The target is a DUF1905 domain-containing protein from Actinomycetes.

Target sequence: MIKNEPVVAAEELHEGQWFLHIPAPGMRGWPLKVATREFDADQVRIHTTDKTRELISYARTRQVPLLPAHA

Starting antibody Fv, with each chain numbered sequentially: VH: EVQLVESGGGVVQPGGSLRLSCAASGFTISSSDMHWVRQAPGKGLEWVSVIWAEGGFKYYADSVKGRFSISRDDSKNSLYLQMNSLRTEDTALYYCAKDLYDSGSESNPDEAGLDVWGQGTTVTVSS VL: QSVLTQPPSASGTPGQRVTISCSGSSSNTGDLKINWYQQLPGTAPKLLIYSNNKRPSGVPDRFSGSKSGTSASLAISGLQSEDEADYYCAADVYNLSTVFGGGTKLTVL

A model of the two together, with the target as the first chain:
């Protein structure tokens, strides 16, 4: 896991936050920025600002590393 | 041919600032994850910072967070490390390094490693 | 903080097989890929092994890597005098960062 970075439930992500998307264990992480989000019964759909990974769906409780914003 | 050349090292007092440069050739710097790694005299390797390919997301070791800033200039194909509030423990040889992944080539994004290194530039922080 | 632990030194004679260990924990190395770097005296590090056991082009096949759980190993067979160097293992943290081990100085007797 990422050292010293907080982990949040996917439903706790909100607009403007960066998070690390790891598609599967052993795969590259993708730092993505939340643009908008939509909810289903037990899922959250995260629309990102990334042109390739524009939509990520998670279980609401999926634990996701939260990344700091940097300029 | 892929090459990295660092410059901008020097001697500064604690609390001072320096800006390191890394000129890249043989690849487009924004297409790879680019790293800074340092090595204190007689010590091991310590990872410092990364700037991600394409999106330019930046990440830092806890030891430099808030004091160092990584950046790149695509028009000069160059990587930079702005170092502020320098401390004696920042004394090291600073390398820039390129990750294996390159979005402009047929590379596997799930395979990572620093496959190209410069020869380093020396930073000495002493009173 | 948890680091990758390497023996500080290792030695062998020409022609021998030498292994260098790299130990971590499930919290920092369990599902992470391990790389190995060679640093010859006075030179920049060189990527020797990536993704636990893969060799970049130009690295001889007498260098090999393996990983089992939280432990990784670099093996050098047919040891040669030019293999005298420092060797670092490193965990690739989802391409976000790298954690280096403390390094192992290999002496060829």

Every structure and outcome here is computed rather than measured, with each effect inferred by comparing predicted interfaces.

What happens when light-chain N95→E puts a negative charge in CDR-L3?

Result: The mutation is predicted to diminish binding. N95 rests against target R28 in the parent, so glutamate might seem a natural partner, but the variant cannot be placed reliably on the target. A nearby opposite charge does not guarantee a salt bridge. The starting design remains the parent.

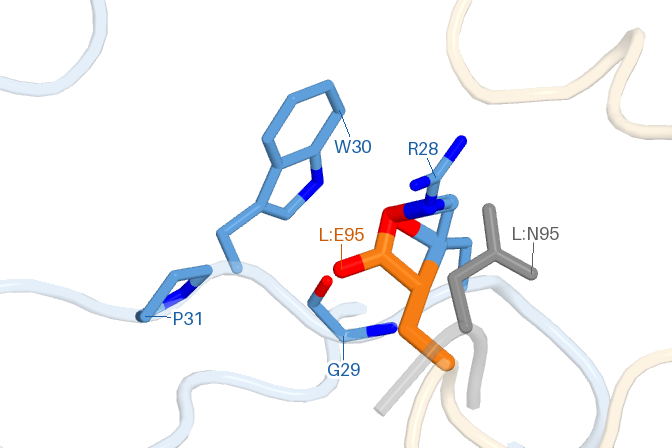
Light-chain N95→E is shown near target R28, G29, W30 and P31, with the old side chain in gray, the new one in orange and target residues in blue. In every panel, a dashed line is a polar contact in that particular model; the text follows the consensus of the predictions, so the two can differ.

How does heavy-chain P109→I, in CDR-H3, affect the design?

Result: Predicted binding is about the same. Proline lies against target W30, whereas isoleucine finds no lasting contact. That contact appears dispensable here, but the exchange brings no benefit, and proline stays.

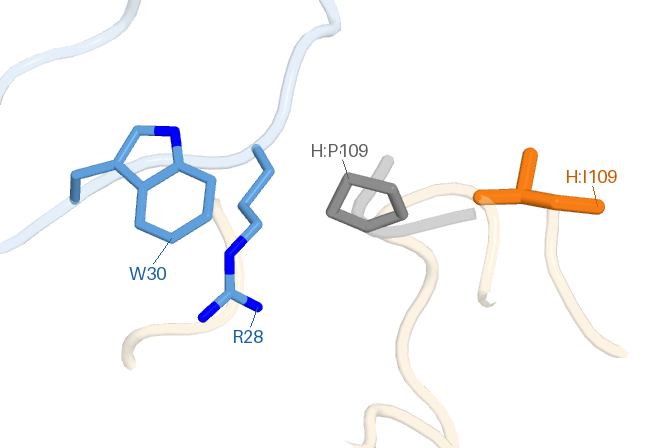
Heavy-chain P109→I is shown with target R28 and W30.

What does heavy-chain F57→S do in CDR-H2?

Result: It is predicted to diminish binding. Phenylalanine sits against a hydrophobic patch formed by target W18, P31 and L67. With serine, the binding arrangement becomes uncertain, plausibly because a small polar group cannot cover that patch. F57 is kept.

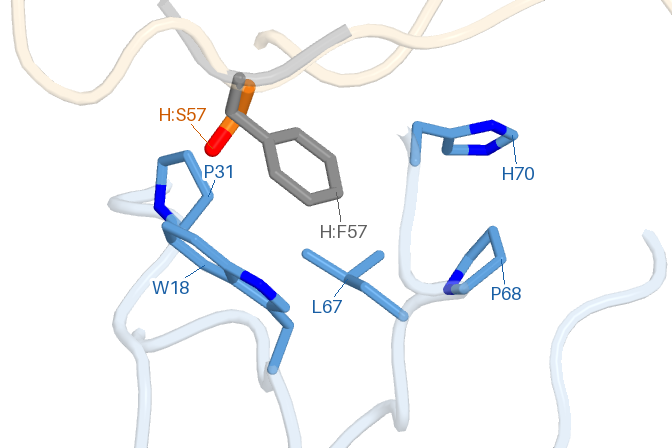
Heavy-chain F57→S is overlaid on the parent's pose beside target W18, P31, L67, P68 and H70.

And heavy-chain Y59→Q, farther along CDR-H2?

Result: Binding is predicted to diminish, so Y59 stays. Tyrosine hydrogen-bonds to target E5 and leans on both E5 and P68, while the variant has no dependable placement. Glutamine can also form hydrogen bonds, which suggests that the ring's shape or reach is what it fails to replace.

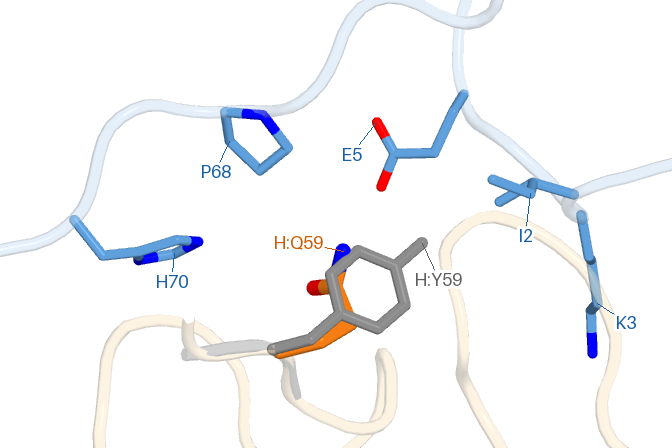
Heavy-chain Y59→Q is overlaid on the parent's pose near target I2, K3, E5, P68 and H70.

What if CDR-L3 receives a hydrophobic side chain through light-chain N95→L?

Result: This is predicted to diminish binding and is not kept. Leucine is close in size to the asparagine that touches target R28, yet no reliable complex emerges. Since glutamate also fares poorly, this parent may prefer a small, neutral, polar residue here.

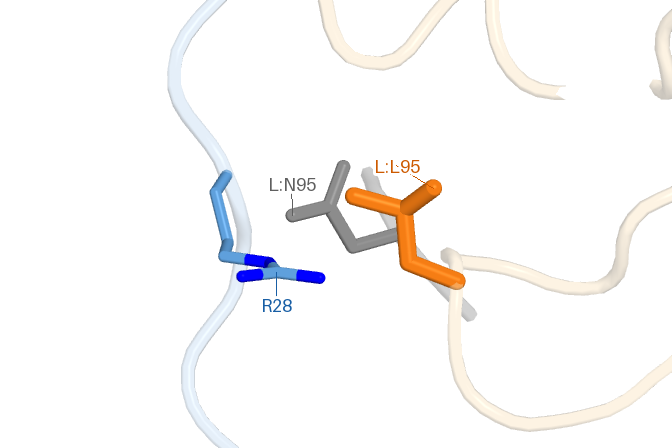
Light-chain N95→L is shown beside target R28.

What comes of heavy-chain K58→R, which preserves a positive charge in CDR-H2?

Result: Predicted binding holds roughly steady. Either side chain only grazes target H70 and A71, and the loss of light-chain Q1's contact with target K3 has no evident cost. The parent is unchanged.

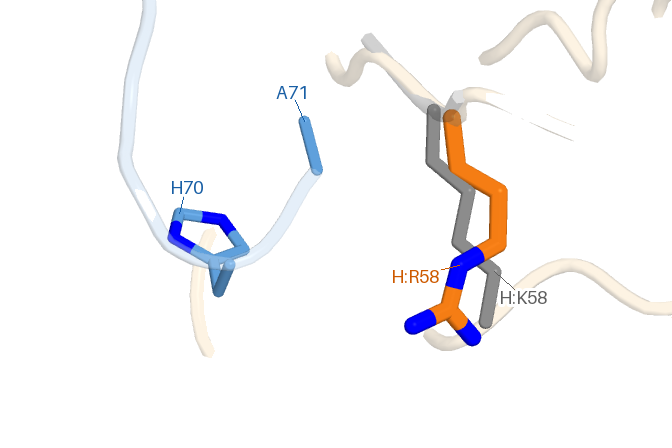
Heavy-chain K58→R is shown with target H70 and A71.

How does the design respond to heavy-chain D33→I, trading an acid for a branched hydrocarbon in CDR-H1?

Result: The mutation is predicted to boost binding greatly, and this variant becomes the parent. Aspartate forms a salt bridge with target R28; isoleucine instead presses against target W30, and the antibody settles into a different position. Heavy-chain E54 now meets target D50 and T52, and heavy-chain K58 meets target A71. Meanwhile, heavy-chain Y59 lets go of target E5, and heavy-chain D62 loses its hydrogen bond to target N4.

A nonpolar side chain suits tryptophan's broad ring and avoids the cost of stripping water from a charge. The gain probably reflects both this local fit and the wider rearrangement.

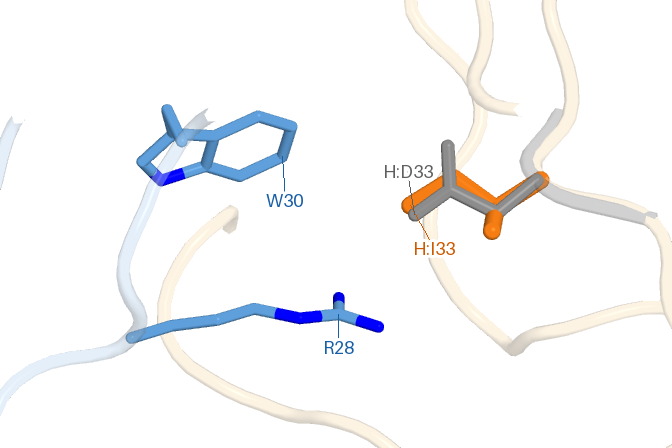
Heavy-chain D33→I is shown with target R28 and W30, with the old binder overlaid on the new pose.

With I33 in place, what is the effect of heavy-chain Y101→N in CDR-H3?

Result: Binding is predicted to diminish sharply. In this parent, tyrosine lies against target W30 and hydrogen-bonds to target R53. Asparagine, apparently too short for either job, touches target R28 instead. Heavy-chain E54, Y60 and D110 also lose interactions, and those gained by heavy-chain Y59 and P109 do not compensate. Y101 stays.

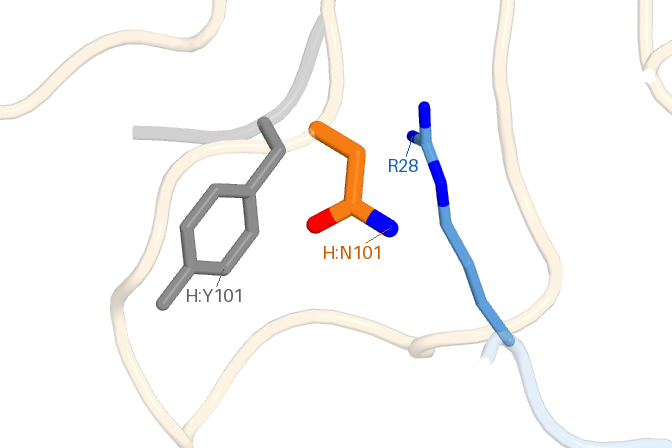
Heavy-chain Y101→N is shown beside target R28, with the old binder overlaid on the new pose.

What follows when heavy-chain D110→N removes a charge from CDR-H3?

Result: There is little predicted change, and D110 is retained. Both residues contact target M27 and hydrogen-bond to the backbone of target R28. These interactions seem to need a suitably shaped polar group, charged or not.

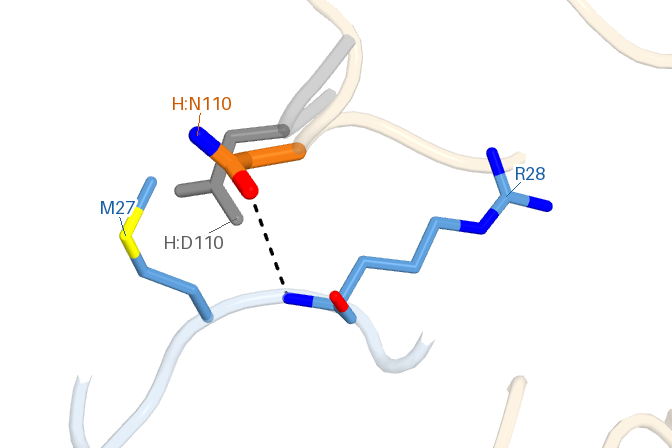
Heavy-chain D110→N is shown with target M27 and R28.

How about heavy-chain S103→G, in the same loop?

Result: This is predicted to diminish binding greatly. Serine only brushes target T52. Glycine makes a backbone hydrogen bond to target R53, but the antibody moves: heavy-chain E54 leaves target D50 and T52, and heavy-chain Y59 trades target H70 for E5. Glycine's flexibility may alter the loop's shape, so serine, which is kept, could matter more than its faint contact suggests.

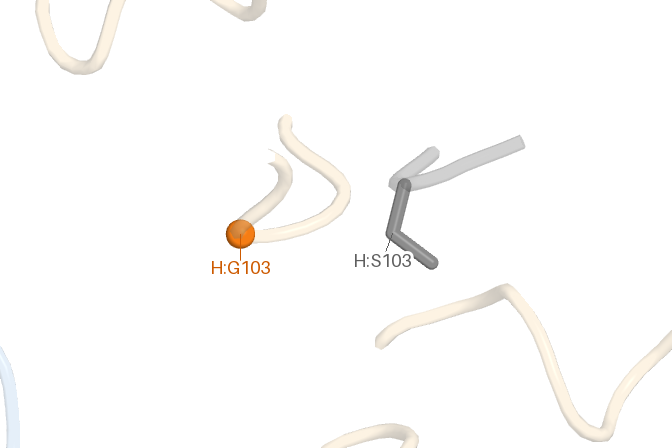
Heavy-chain S103→G is shown with the old binder overlaid on the new pose and no target residue near enough to draw.

Does heavy-chain E111→Q, also in CDR-H3, make a difference?

Result: Predicted binding is essentially unchanged. Both residues hydrogen-bond to target R28 through their own backbone, which likely explains why the side-chain charge matters little. The parent keeps E111.

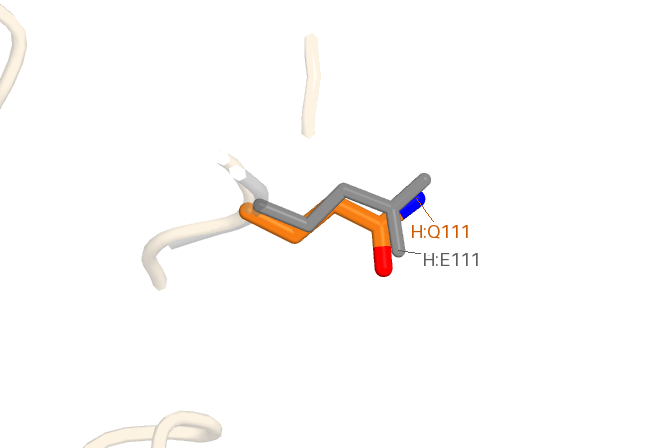
Heavy-chain E111→Q is shown with no target residue within drawing range.

What happens when heavy-chain P109→R brings a long, positive side chain into CDR-H3?

Result: It is predicted to diminish binding severely and is discarded. Proline rests on target W30, while arginine only skims R28 and W30. Heavy-chain E54 again loses target D50 and T52, and heavy-chain Y59 switches from target H70 to E5. Isoleucine is tolerated here in the earlier parent, so losing proline may not be the whole cause; a bulky positive group near target R28 and R53 is a plausible problem.

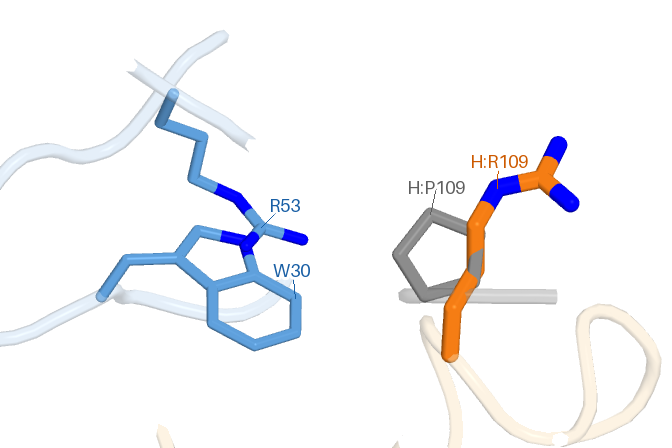
Heavy-chain P109→R is shown with target W30 and R53.

What does light-chain N95→E do in CDR-L3 now that the parent carries heavy-chain I33?

Result: This time it is predicted to boost binding, and the variant becomes the parent. Neither asparagine nor glutamate holds a consistent target contact in this setting. The only new feature is that heavy-chain E54 sits close to the like-charged target D50, so the contacts do not explain the gain. Still, the same mutation can have opposite predicted effects in different parents.

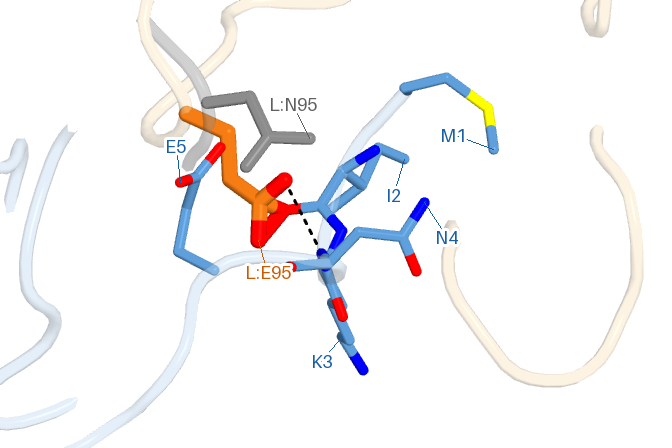
Light-chain N95→E is shown near target M1, I2, K3, N4 and E5.

What if heavy-chain I33→V shortens the CDR-H1 side chain by one carbon?

Result: Binding is predicted to diminish, and I33 remains. Isoleucine sits against target W30, whereas valine hardly reaches W30 or R28. Heavy-chain Y59 and Y60 also lose contact with target H70. The position appears to need reach as well as hydrophobicity.

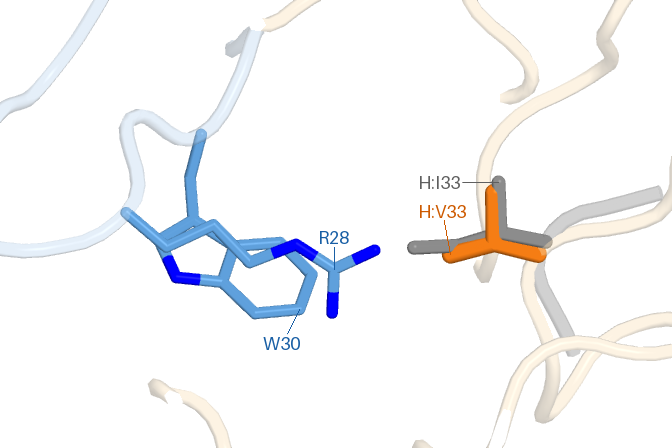
Heavy-chain I33→V is shown with target R28 and W30.

How does heavy-chain G55→W, adding a large ring to CDR-H2, fare?

Result: The mutation is predicted to diminish binding greatly. Glycine lies just within reach of target W18, T49 and D50. Tryptophan contacts T49 and hydrogen-bonds to its backbone, but heavy-chain I33 loses target W30, and heavy-chain E54 loses target D50 and T52. The added bulk seems to displace more valuable interactions than it creates, and glycine stays.

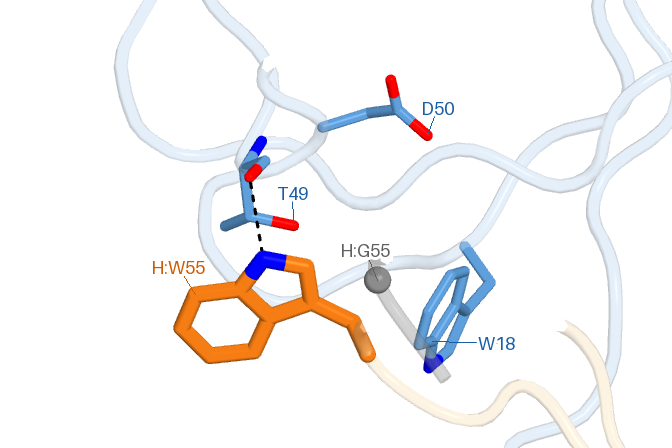
Heavy-chain G55→W is shown with target W18, T49 and D50.

And the same ring in CDR-H3, through heavy-chain E111→W?

Result: Predicted binding stays about level. The backbone hydrogen bond to target R28 gives way to a glancing touch, and heavy-chain P109 loses target W30. Even that hydrogen bond therefore appears dispensable. The mutation is not carried forward.

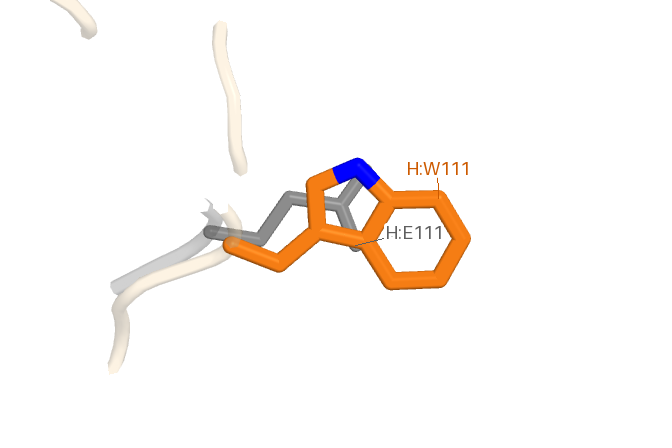
Heavy-chain E111→W is shown without target residues, as none lies close enough.

What is the effect of light-chain Y94→S in CDR-L3?

Result: It leaves predicted binding much as it is. Tyrosine lies against target I2 and K3, while serine only brushes M1 and I2. Light-chain E95 gains a contact with target L20, which may offset the loss, or the ring may simply contribute little. Y94 is retained.

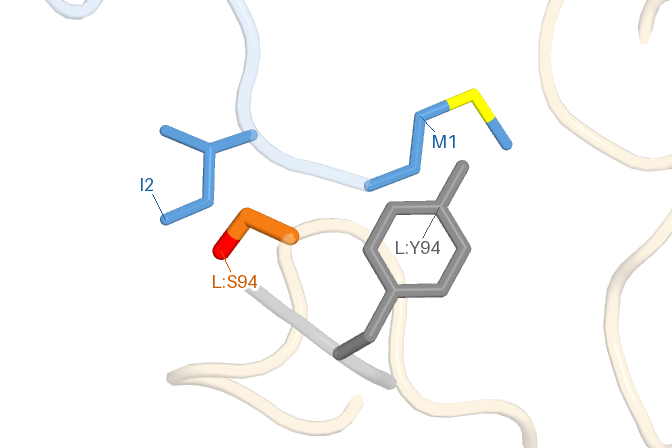
Light-chain Y94→S is shown near target M1 and I2, with the old binder overlaid on the new pose.

What happens when heavy-chain W52→M exchanges one hydrophobic residue for another in CDR-H2?

Result: Binding is predicted to diminish steeply, so W52 stays. Methionine touches target W30 and P31 just as tryptophan does, yet heavy-chain E54 loses target D50 and T52, and heavy-chain Y59 loses target H70. The broad, rigid ring probably positions the surrounding loop in a way that a flexible chain cannot.

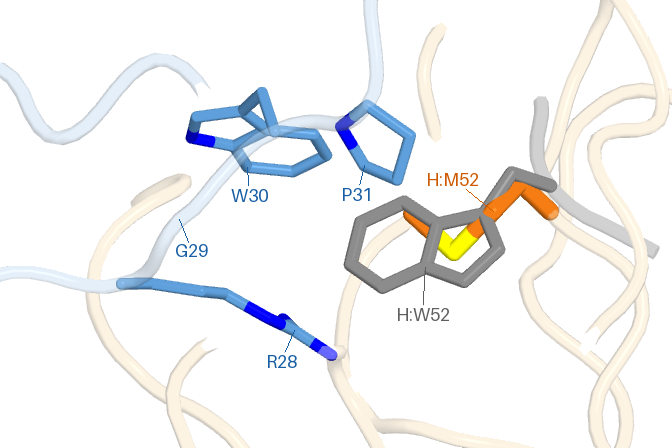
Heavy-chain W52→M is shown with target R28, G29, W30 and P31.

The best design overall carries heavy-chain D33→I + light-chain N95→E. It is predicted to bind far better than the starting antibody, and its interface is modelled with confidence.

Final sequence: VH: EVQLVESGGGVVQPGGSLRLSCAASGFTISSSIMHWVRQAPGKGLEWVSVIWAEGGFKYYADSVKGRFSISRDDSKNSLYLQMNSLRTEDTALYYCAKDLYDSGSESNPDEAGLDVWGQGTTVTVSS VL: QSVLTQPPSASGTPGQRVTISCSGSSSNTGDLKINWYQQLPGTAPKLLIYSNNKRPSGVPDRFSGSKSGTSASLAISGLQSEDEADYYCAADVYELSTVFGGGTKLTVL

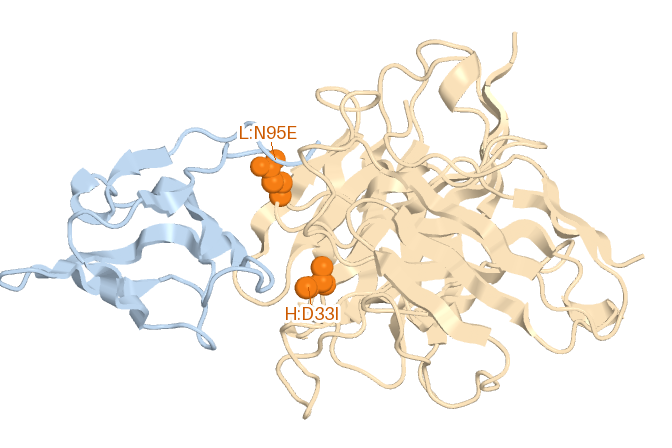
The whole final complex is shown with the target in pale blue, the binder in pale orange and the side chains that differ from the start as orange spheres.

What, then, does this target want from a binder? The predictions favor a hydrophobic and aromatic surface around target W30 and P31, supplied by the heavy chain. That means isoleucine at 33 in preference to aspartate or valine, tryptophan at 52, and tyrosine at 101, which also hydrogen-bonds to target R53. Heavy-chain F57 covers target W18, P31 and L67, and heavy-chain Y59 meets target H70; both rings are favored, though tested only in the starting design.

Around this core, heavy-chain D99 forms a salt bridge with target R28, an untested contact, and heavy-chain 110 reaches the R28 backbone with either aspartate or asparagine. Contact between heavy-chain E54 and target T52 disappears in every large predicted loss, so it may mark the preferred orientation. Heavy-chain 111 and light-chain 94 tolerate the replacements tried, while glutamate at light-chain 95 is favored only in the parent with heavy-chain I33.

On the heavy chain, the predictions argue against replacing the core rings with smaller side chains, adding bulk at 55, putting glycine at 103 or placing arginine at 109. They favor preserving the fit of the whole interface over adding a single new contact.